A tryptophan on a loop, just beyond the end of a strand, is the most distinctive residue of this site on the DUF4157 domain-containing protein from Chloroflexota. The site also takes in several basic residues and a helical face rich in isoleucines and aromatic rings.

Target sequence: MKHSEWREQYFEKVAASSEEGAAAVRFVKEKQVRVGLKRARKSVGAFWVWGRAFYLNKAHYTEESALINPRAWTLFVHETRHLQQGAATAISVYGELDAWQVEFRLLKKLTGHTLKPELEELLSLPLSFNRPVLKRARQLMMRHAGFWYGAWILPLYPIHKEILYWFTRKQFD

The starting design, a three-helix minibinder of 66 residues: MTKREKIFEAAKSVYYNLEEDPKALAISLGFDDEDDDDDNDYEFNMKLILYIGKLILAVRKFAERN

In silico complex, binder last:
């Protein structure tokens, strides 16, 4: 299958899966985001590149499996959320919590299955600028995805707010 | 301008450049994304993320001293 034919079928599957998927596909088309498969660490399902691309991890997906596996469709929505957030938010535990919640709420809807306990707790957390909440979110992400996911490197808040926090000790709501 | 204010403004400048042109920022920091290797796209992202993490840690350590 040609790459352009595969990409159109993948977008069709994502858009047909949900309103969230349809909105993500519209965004990707409007911004001319490149979409494909590239290799990354086994601990990640997909990754984004600075507002210009998103890739499924070749370690876990093929062109064929992306057309049938709901996990590939929820990853599309997850990575598109990072592209919508912008880099300063996407490089934060807050941005990851946002994207994980969108991904796994959708996965529950698509599969009808209860998630593992750490994911169910992660979905119950408020998406807020509360450091204890974000520390808990980071812990749950590491429990689910492992140390090599790299969540421990990320600032808790979006970069501009993290800098402001350390210079003012201002709490956000 | 105090040392604290200078560090704060420098961190804001990195944040602004990250939002405006993250590729140009990465190149200016010595990270090159011109390589066509599949693994390099992911490793490029991780290097830049690690640099940002180190910057935030430095900001924290400075703020804790002052």
């Amino acid at each position: 299958m040609k790459h352009s034919e595969w990409r159109e079928q993948y977008f069709e599957k994502v858009a047909a899966s949900s309103e969230e998927g349809a909105a993500a596909v519209r965004f990707v088309k409007e911004k001319q985001v490149r979409v494909g498969l590239k290799r990354a660490r086994k601990s990640v399902g997909a990754f984004w590149v600075w507002g210009r691309a998103f890739y499924l991890n070749k370690a876990h997906y093929t062109e064929e499996s992306a057309l049938i596996n709901p996990r590939a469709w929820t990853l599309f929505v997850h990575e598109t959320r990072h592209l919508q957030q912008g880099a300063a938010t996407a490089i934060s535990v807050y941005g990851e919590l946002d994207a994980w919640q969108v991904e796994f709420r959708l996965l529950k809807k698509l599969t009808g299955h209860t998630l593992k306990p750490e994911l169910e707790e992660l979905l119950s957390l408020p998406l807020s600028f509360n450091r204890p909440v974000l520390k808990r979110a980071r812990q749950l992400m590491m429990r689910h995805a492992g140390f090599w996911y790299g969540a421990w490197i990320l600032p808790l808040y979006p970069i501009h707010k993290e800098i402001l926090y350390w210079f003012t000790r201002k709490q956000f709501d | 301008m105090t040392k604290r204010e200078k560090i704060f403004e420098a961190a804001k400048s990195v944040y602004y450049n990250l939002e405006e042109d993250p590729k140009a920022l990465a190149i200016s920091l010595g990270f090159d994304d011109e390589d066509d290797d599949d693994d390099n796209d992911y490793e490029f992202n991780m290097k830049l993320i690690l640099y940002i993490g180190k910057l935030i840690l430095a900001v924290r350590k400075f703020a804790e001293r002052n």

All structures here were predicted, and every verdict on binding was computed from them rather than measured. Mutations are in the binder, and target residues are always identified as such.

## Design 1: I49→V

The calculation was indifferent to I49→V, so the starting sequence remained the working design. In helix 3, valine rested against target I91 just as isoleucine had, and binder I52 joined that contact. The missing methyl group seemed to matter little.

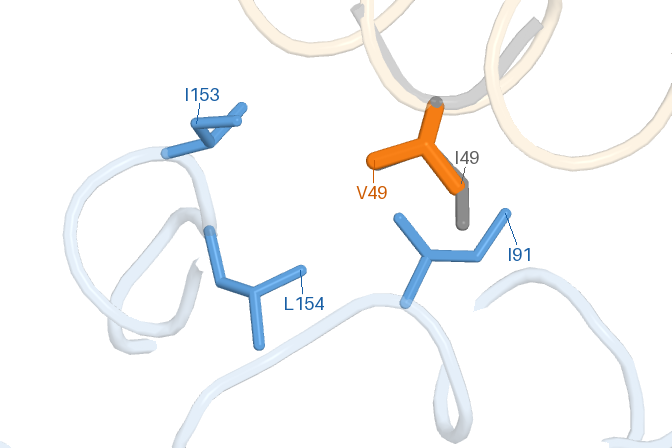
I49→V beside target I91, I153 and L154, with the old side chain gray, the new one orange and the target residues blue. Each close-up shows one of several predicted models, with close polar atoms joined by dashes; some don't hold up in repeat predictions, and the text doesn't count them.

## Design 2: V59→F

V59→F was disfavored and set aside. Valine, late in helix 3, had lain against target F167, whereas the variant could not be placed on the target with confidence. A phenyl ring may have been too bulky for that space.

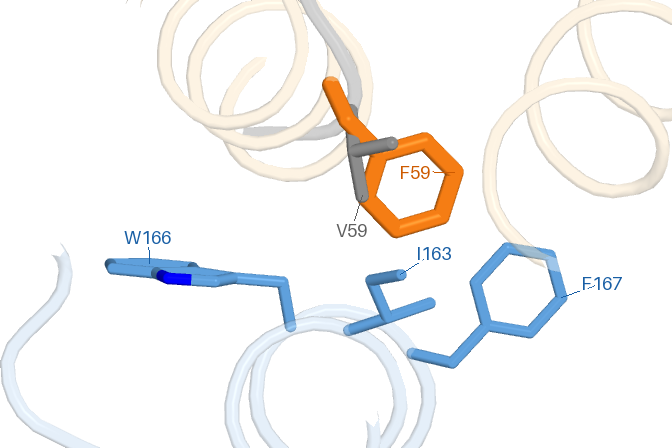
V59→F with target I163, W166 and F167.

## Design 3: A11→V + E19→N

A11→V + E19→N, both in helix 1, came out level with the working design and was not kept. Valine preserved alanine's contact with target I163. Binder E19 had leaned on target A88 and hydrogen-bonded to its backbone, while the shorter asparagine only grazed that region. New contacts elsewhere, including binder F62 against target F167, may have offset the losses.

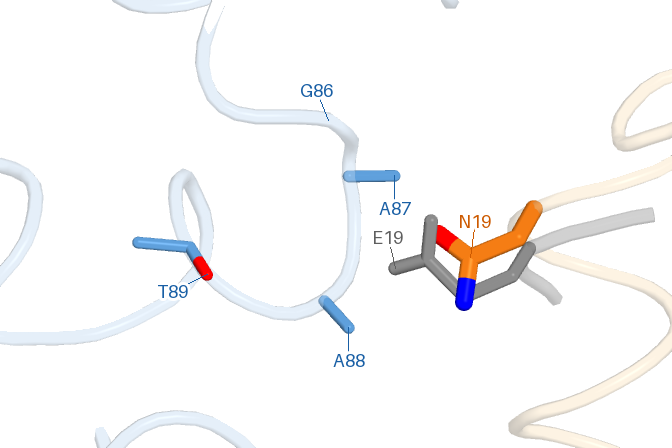
E19→N near target G86, A87, A88 and T89.

## Design 4: Y42→D + E64→D

The calculation disfavored Y42→D + E64→D, and no reliable pose emerged. Binder Y42 had covered target A40, R41 and F47, while E64 scarcely reached the target. Trading a broad ring for a small carboxylate was the likelier cause, although the two mutations were not separated.

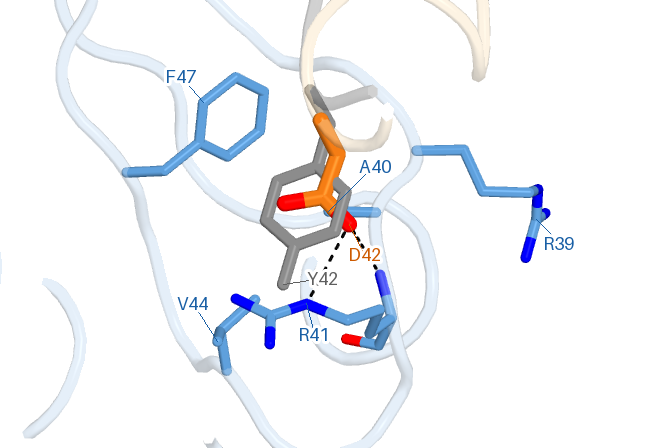
Y42→D among target R39, A40, R41, V44 and F47.

## Design 5: Y15→M + D33→T

Y15→M + D33→T made no appreciable difference, and the working design stood. Tyrosine had touched target A88 and H160; methionine lay against target I159 and H160, apparently a fair exchange of nonpolar surface. Binder loop position 33 made no lasting target contact with either side chain.

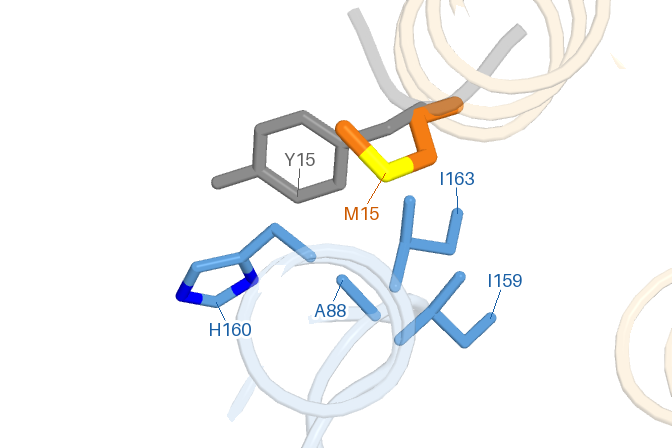
Y15→M with target A88, I159, H160 and I163.

## Design 6: R4→Y + E64→P

R4→Y + E64→P was neither favored nor disfavored, and was not adopted. Tyrosine stayed against target F167 but lacked arginine's hydrogen bond to that residue's backbone. Proline gained a backbone hydrogen bond to target R169. It usually disrupts a helix, but so near the binder's C-terminus there was probably little to disrupt.

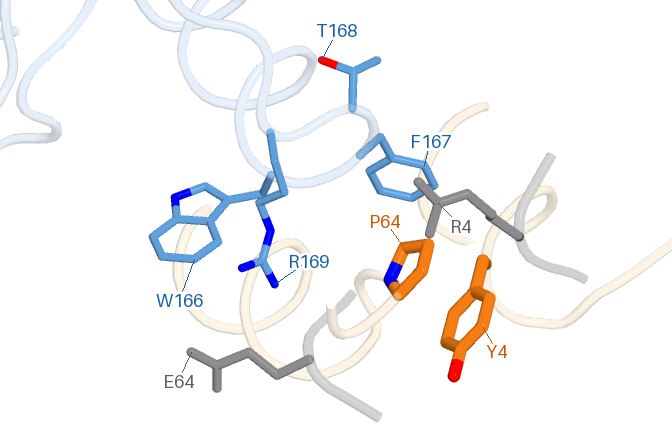
R4→Y + E64→P with target W166, F167, T168 and R169.

## Design 7: I49→K

With I49→K, the result was about even and isoleucine stayed. Lysine only brushed target I91, but binder L48 and I52 both took up contact with it. These neighbors may explain why a charged residue was tolerated at a hydrophobic patch.

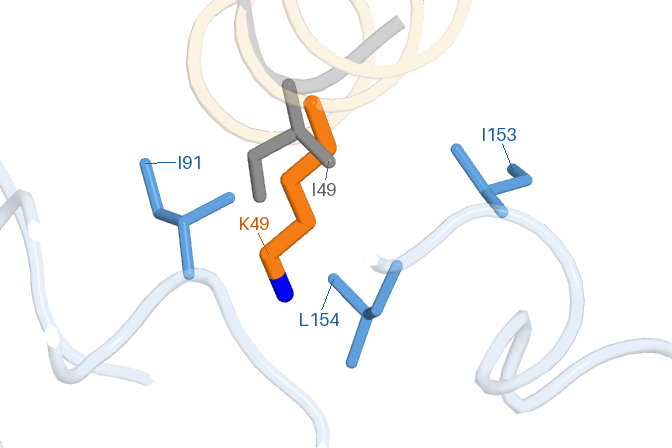
I49→K near target I91, I153 and L154.

## Design 8: F44→A + N45→V

F44→A + N45→V was favored by the calculation and became the working design. The large F44 had hardly touched target W50, the loop tryptophan, yet alanine sat against it. Valine gave up asparagine's hydrogen bond to the backbone of target W48 for nonpolar contact with target V49 and W50.

A closer fit of helix 3 around the tryptophan plausibly outweighed both that bond and a lost salt bridge from binder D38 to target K38. Neither mutation could be credited alone.

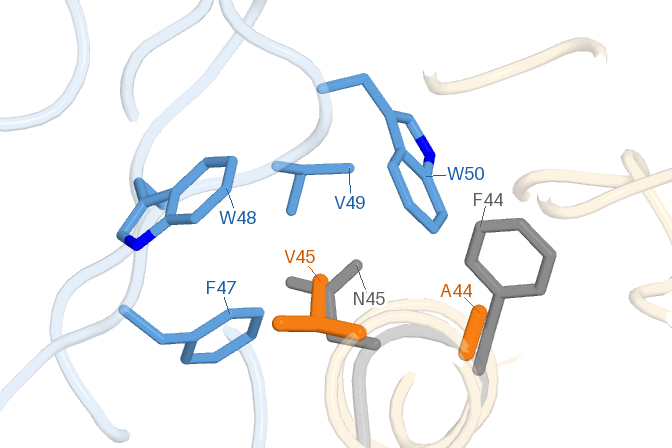
F44→A + N45→V beside target F47, W48, V49 and W50.

## Design 9: L50→G

L50→G left the prediction essentially unchanged and was not carried forward. Leucine had contacted target I153, and glycine offered nothing in its place, which suggested that this contact contributed little.

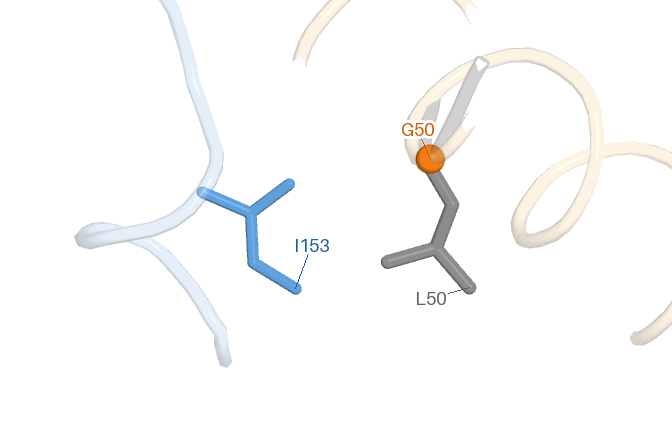
L50→G with target I153.

## Design 10: V45→M

The calculation strongly favored V45→M, which entered the working design. Methionine kept valine's contacts with target V49 and W50 and extended to target W48. Binder D41 also met target V49, and binder L18 reached target I91.

As the only mutation, it could be credited with the large gain in predicted binding. A long, flexible, nonpolar side chain probably followed the surface of the strand better than a short, branched one.

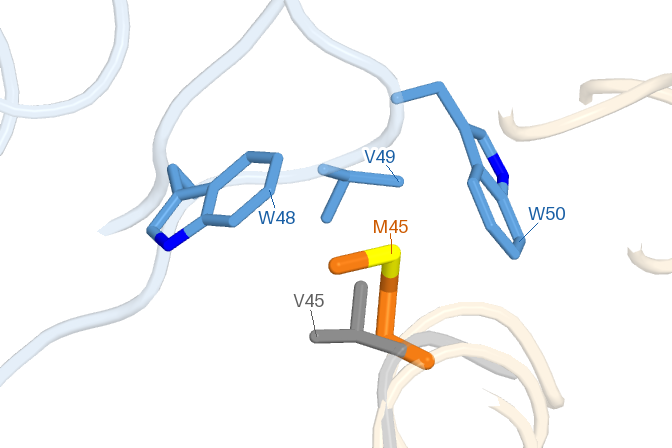
V45→M alongside target W48, V49 and W50.

## Design 11: Y15→Q + I49→M

Y15→Q + I49→M was strongly disfavored. Glutamine retained tyrosine's contacts with target A88, I159 and H160, even adding a hydrogen bond to the backbone of the last. Methionine held target I91 but lost target I153. Elsewhere, binder L18 left target I91, and binder E19 lost its bond to the backbone of target A88.

Both positions had tolerated other substitutions, and these shifts did not fully explain so large a drop. The cost of partly burying a polar amide was one possibility.

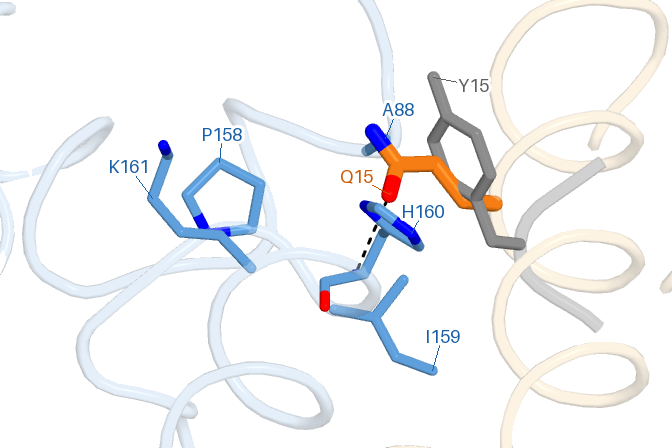
Y15→Q with target A88, P158, I159, H160 and K161.

## Design 12: R4→A + K12→R

The calculation had no real preference regarding R4→A + K12→R, so neither was kept. Alanine surrendered both the contact and the hydrogen bond with target F167, while the new arginine settled on target I163, which lysine had only skimmed. As in design 6, binder R4 appeared replaceable.

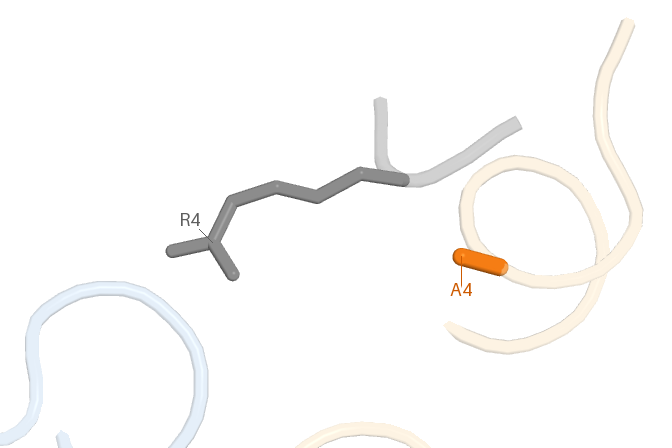
R4→A, with the old binder laid onto the new pose and no target residue near enough to draw.

## Design 13: R60→I + E64→P

R60→I + E64→P was heavily disfavored, leaving no trustworthy model of the complex. Binder R60 had lain against target W166, and arginine's flat, charged tip generally suits an indole ring. Because proline had been tolerated at the peripheral position 64 in design 6, suspicion fell on the loss of R60, though the backgrounds differed.

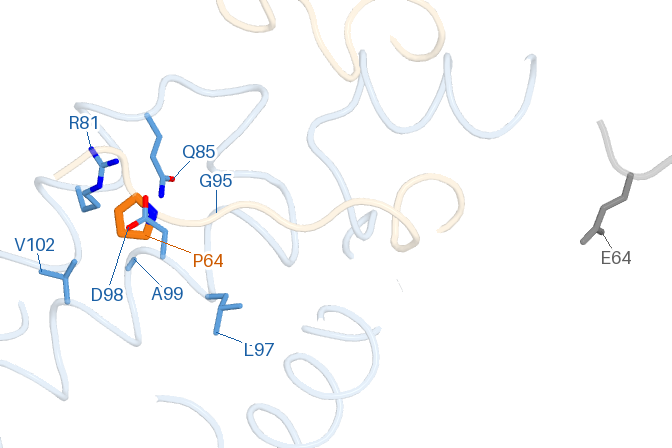
E64→P, with the variant laid onto the earlier design's pose and target residues including R81, Q85, L97 and D98 drawn.

## Design 14: I7→V + L50→I

The conservative pair I7→V + L50→I was favored and carried forward. Valine maintained the contact with target F167, while isoleucine at binder position 50 drew back from target I153. Binder F8 picked up target L164 and binder I56 picked up target I163, but other contacts lapsed. The helices may have settled differently; the contacts gave no clear explanation.

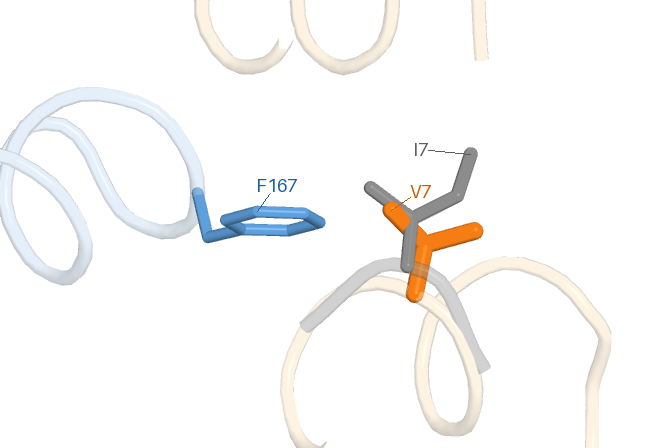
I7→V beside target F167.

## Design 15: D38→E + M46→Q

The calculation favored D38→E + M46→Q, and both joined the working design. Methionine had barely reached target R41, whereas glutamine hydrogen-bonded to it, a natural role for an amide beside arginine. Glutamate kept the backbone hydrogen bond to target K38 but, in this model, lost aspartate's salt bridges to target R34 and K38. Binder D41 also gained a hydrogen bond to target W50, so the new bonds may have more than repaid the lost ion pairs.

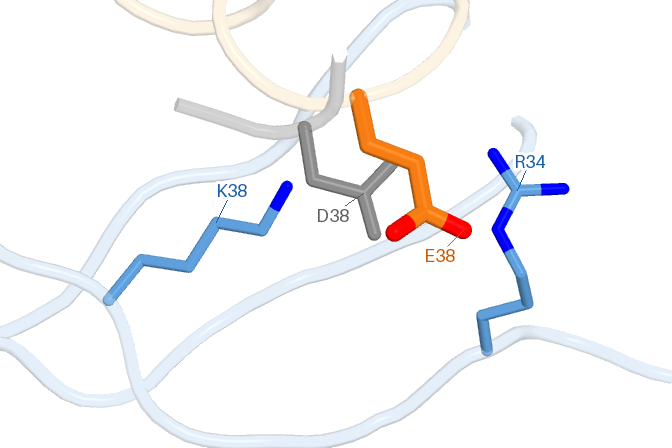
D38→E with target R34 and K38.

## Design 16: K23→A + Q46→M

K23→A + Q46→M proved disfavored and was dropped. In helix 2, alanine still touched target W50 but fell short of target R52, which lysine had reached. Restoring methionine removed the hydrogen bond to target R41, and the one between binder D41 and target W50 disappeared too. This fitted a useful role for Q46 without isolating it.

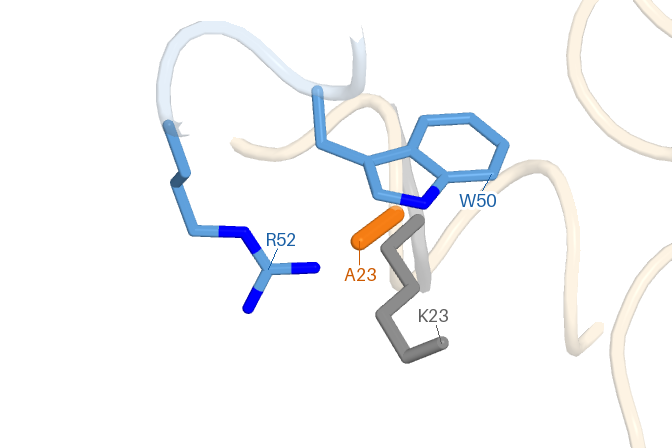
K23→A near target W50 and R52.

## Design 17: P22→S + K23→V

For P22→S + K23→V, the calculation was strongly unfavorable. Proline had nestled against target W50 and A87, and lysine had run along target W50 and R52. The variant's placement was too uncertain to read. A polar serine and a short, branched valine may together have spoiled the fit of helix 2 against the tryptophan.

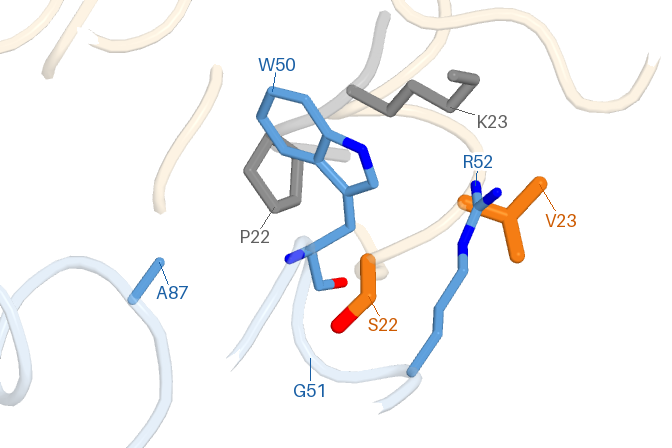
P22→S + K23→V, laid onto the earlier design's pose, with target W50, G51, R52 and A87.

## Design 18: K12→M + D32→I

K12→M + D32→I was favored by the calculation and adopted. Both charged residues had made only glancing contact. Methionine now lay on target H160 and I163, and isoleucine brought the binder's loop against target W50. Binder Y42 also gained a hydrogen bond to the backbone of target R41. Added nonpolar burial was a reasonable explanation, though each mutation's share remained unknown.

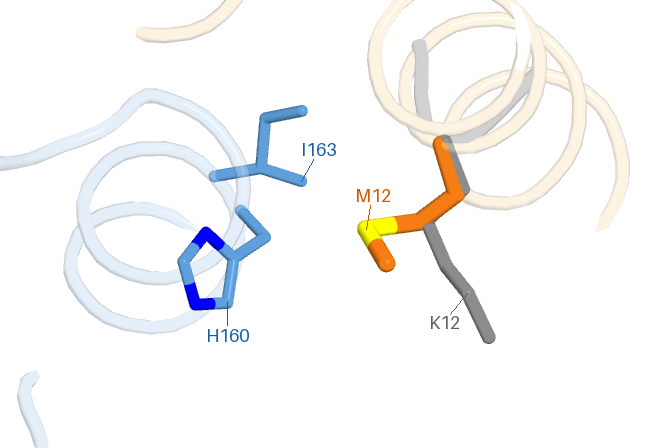
K12→M with target H160 and I163.

## The overall result

Design 18 was the best of the series, strongly favored over the start. It carried I7→V + K12→M + D32→I + D38→E + F44→A + N45→M + M46→Q + L50→I.

Final sequence: MTKREKVFEAAMSVYYNLEEDPKALAISLGFIDEDDDEDNDYEAMQKLIIYIGKLILAVRKFAERN

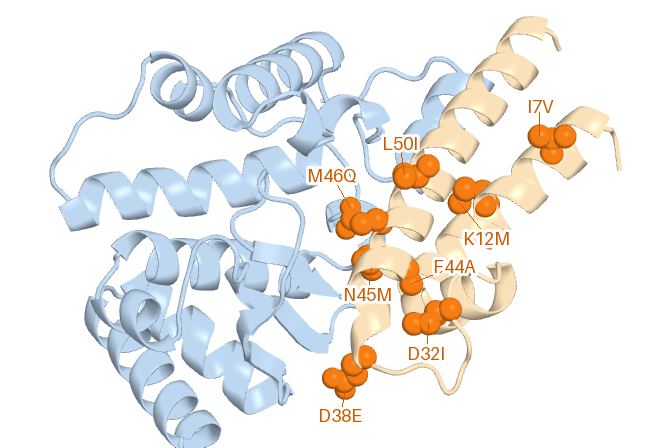
The whole final complex, with the target pale blue, the binder pale orange and side chains that differ from the start as orange spheres.

## What this target wants

The predictions favored close, largely nonpolar coverage of target W50 and the strand leading to it. The clearest preference was for methionine at binder position 45. Around it, a small A44, a hydrophobic I32 and the pair P22 and K23 enclosed the tryptophan, though their support came from combined mutations. At target R41, the favored arrangement was an aromatic residue at binder position 42 and a hydrogen-bonding amide at 46.

On the target's helical face, the best model placed binder M12 and Y15 against target H160, a compact V59 against target F167, and binder R60 against target W166. Binder positions 4, 49 and 50 appeared more forgiving.

The predictions argued against a bulky ring at binder position 59. With less certainty about the individual cause, they also disfavored aspartate at 42, isoleucine at 60, glutamine at 15 together with methionine at 49, and replacing P22 and K23 together.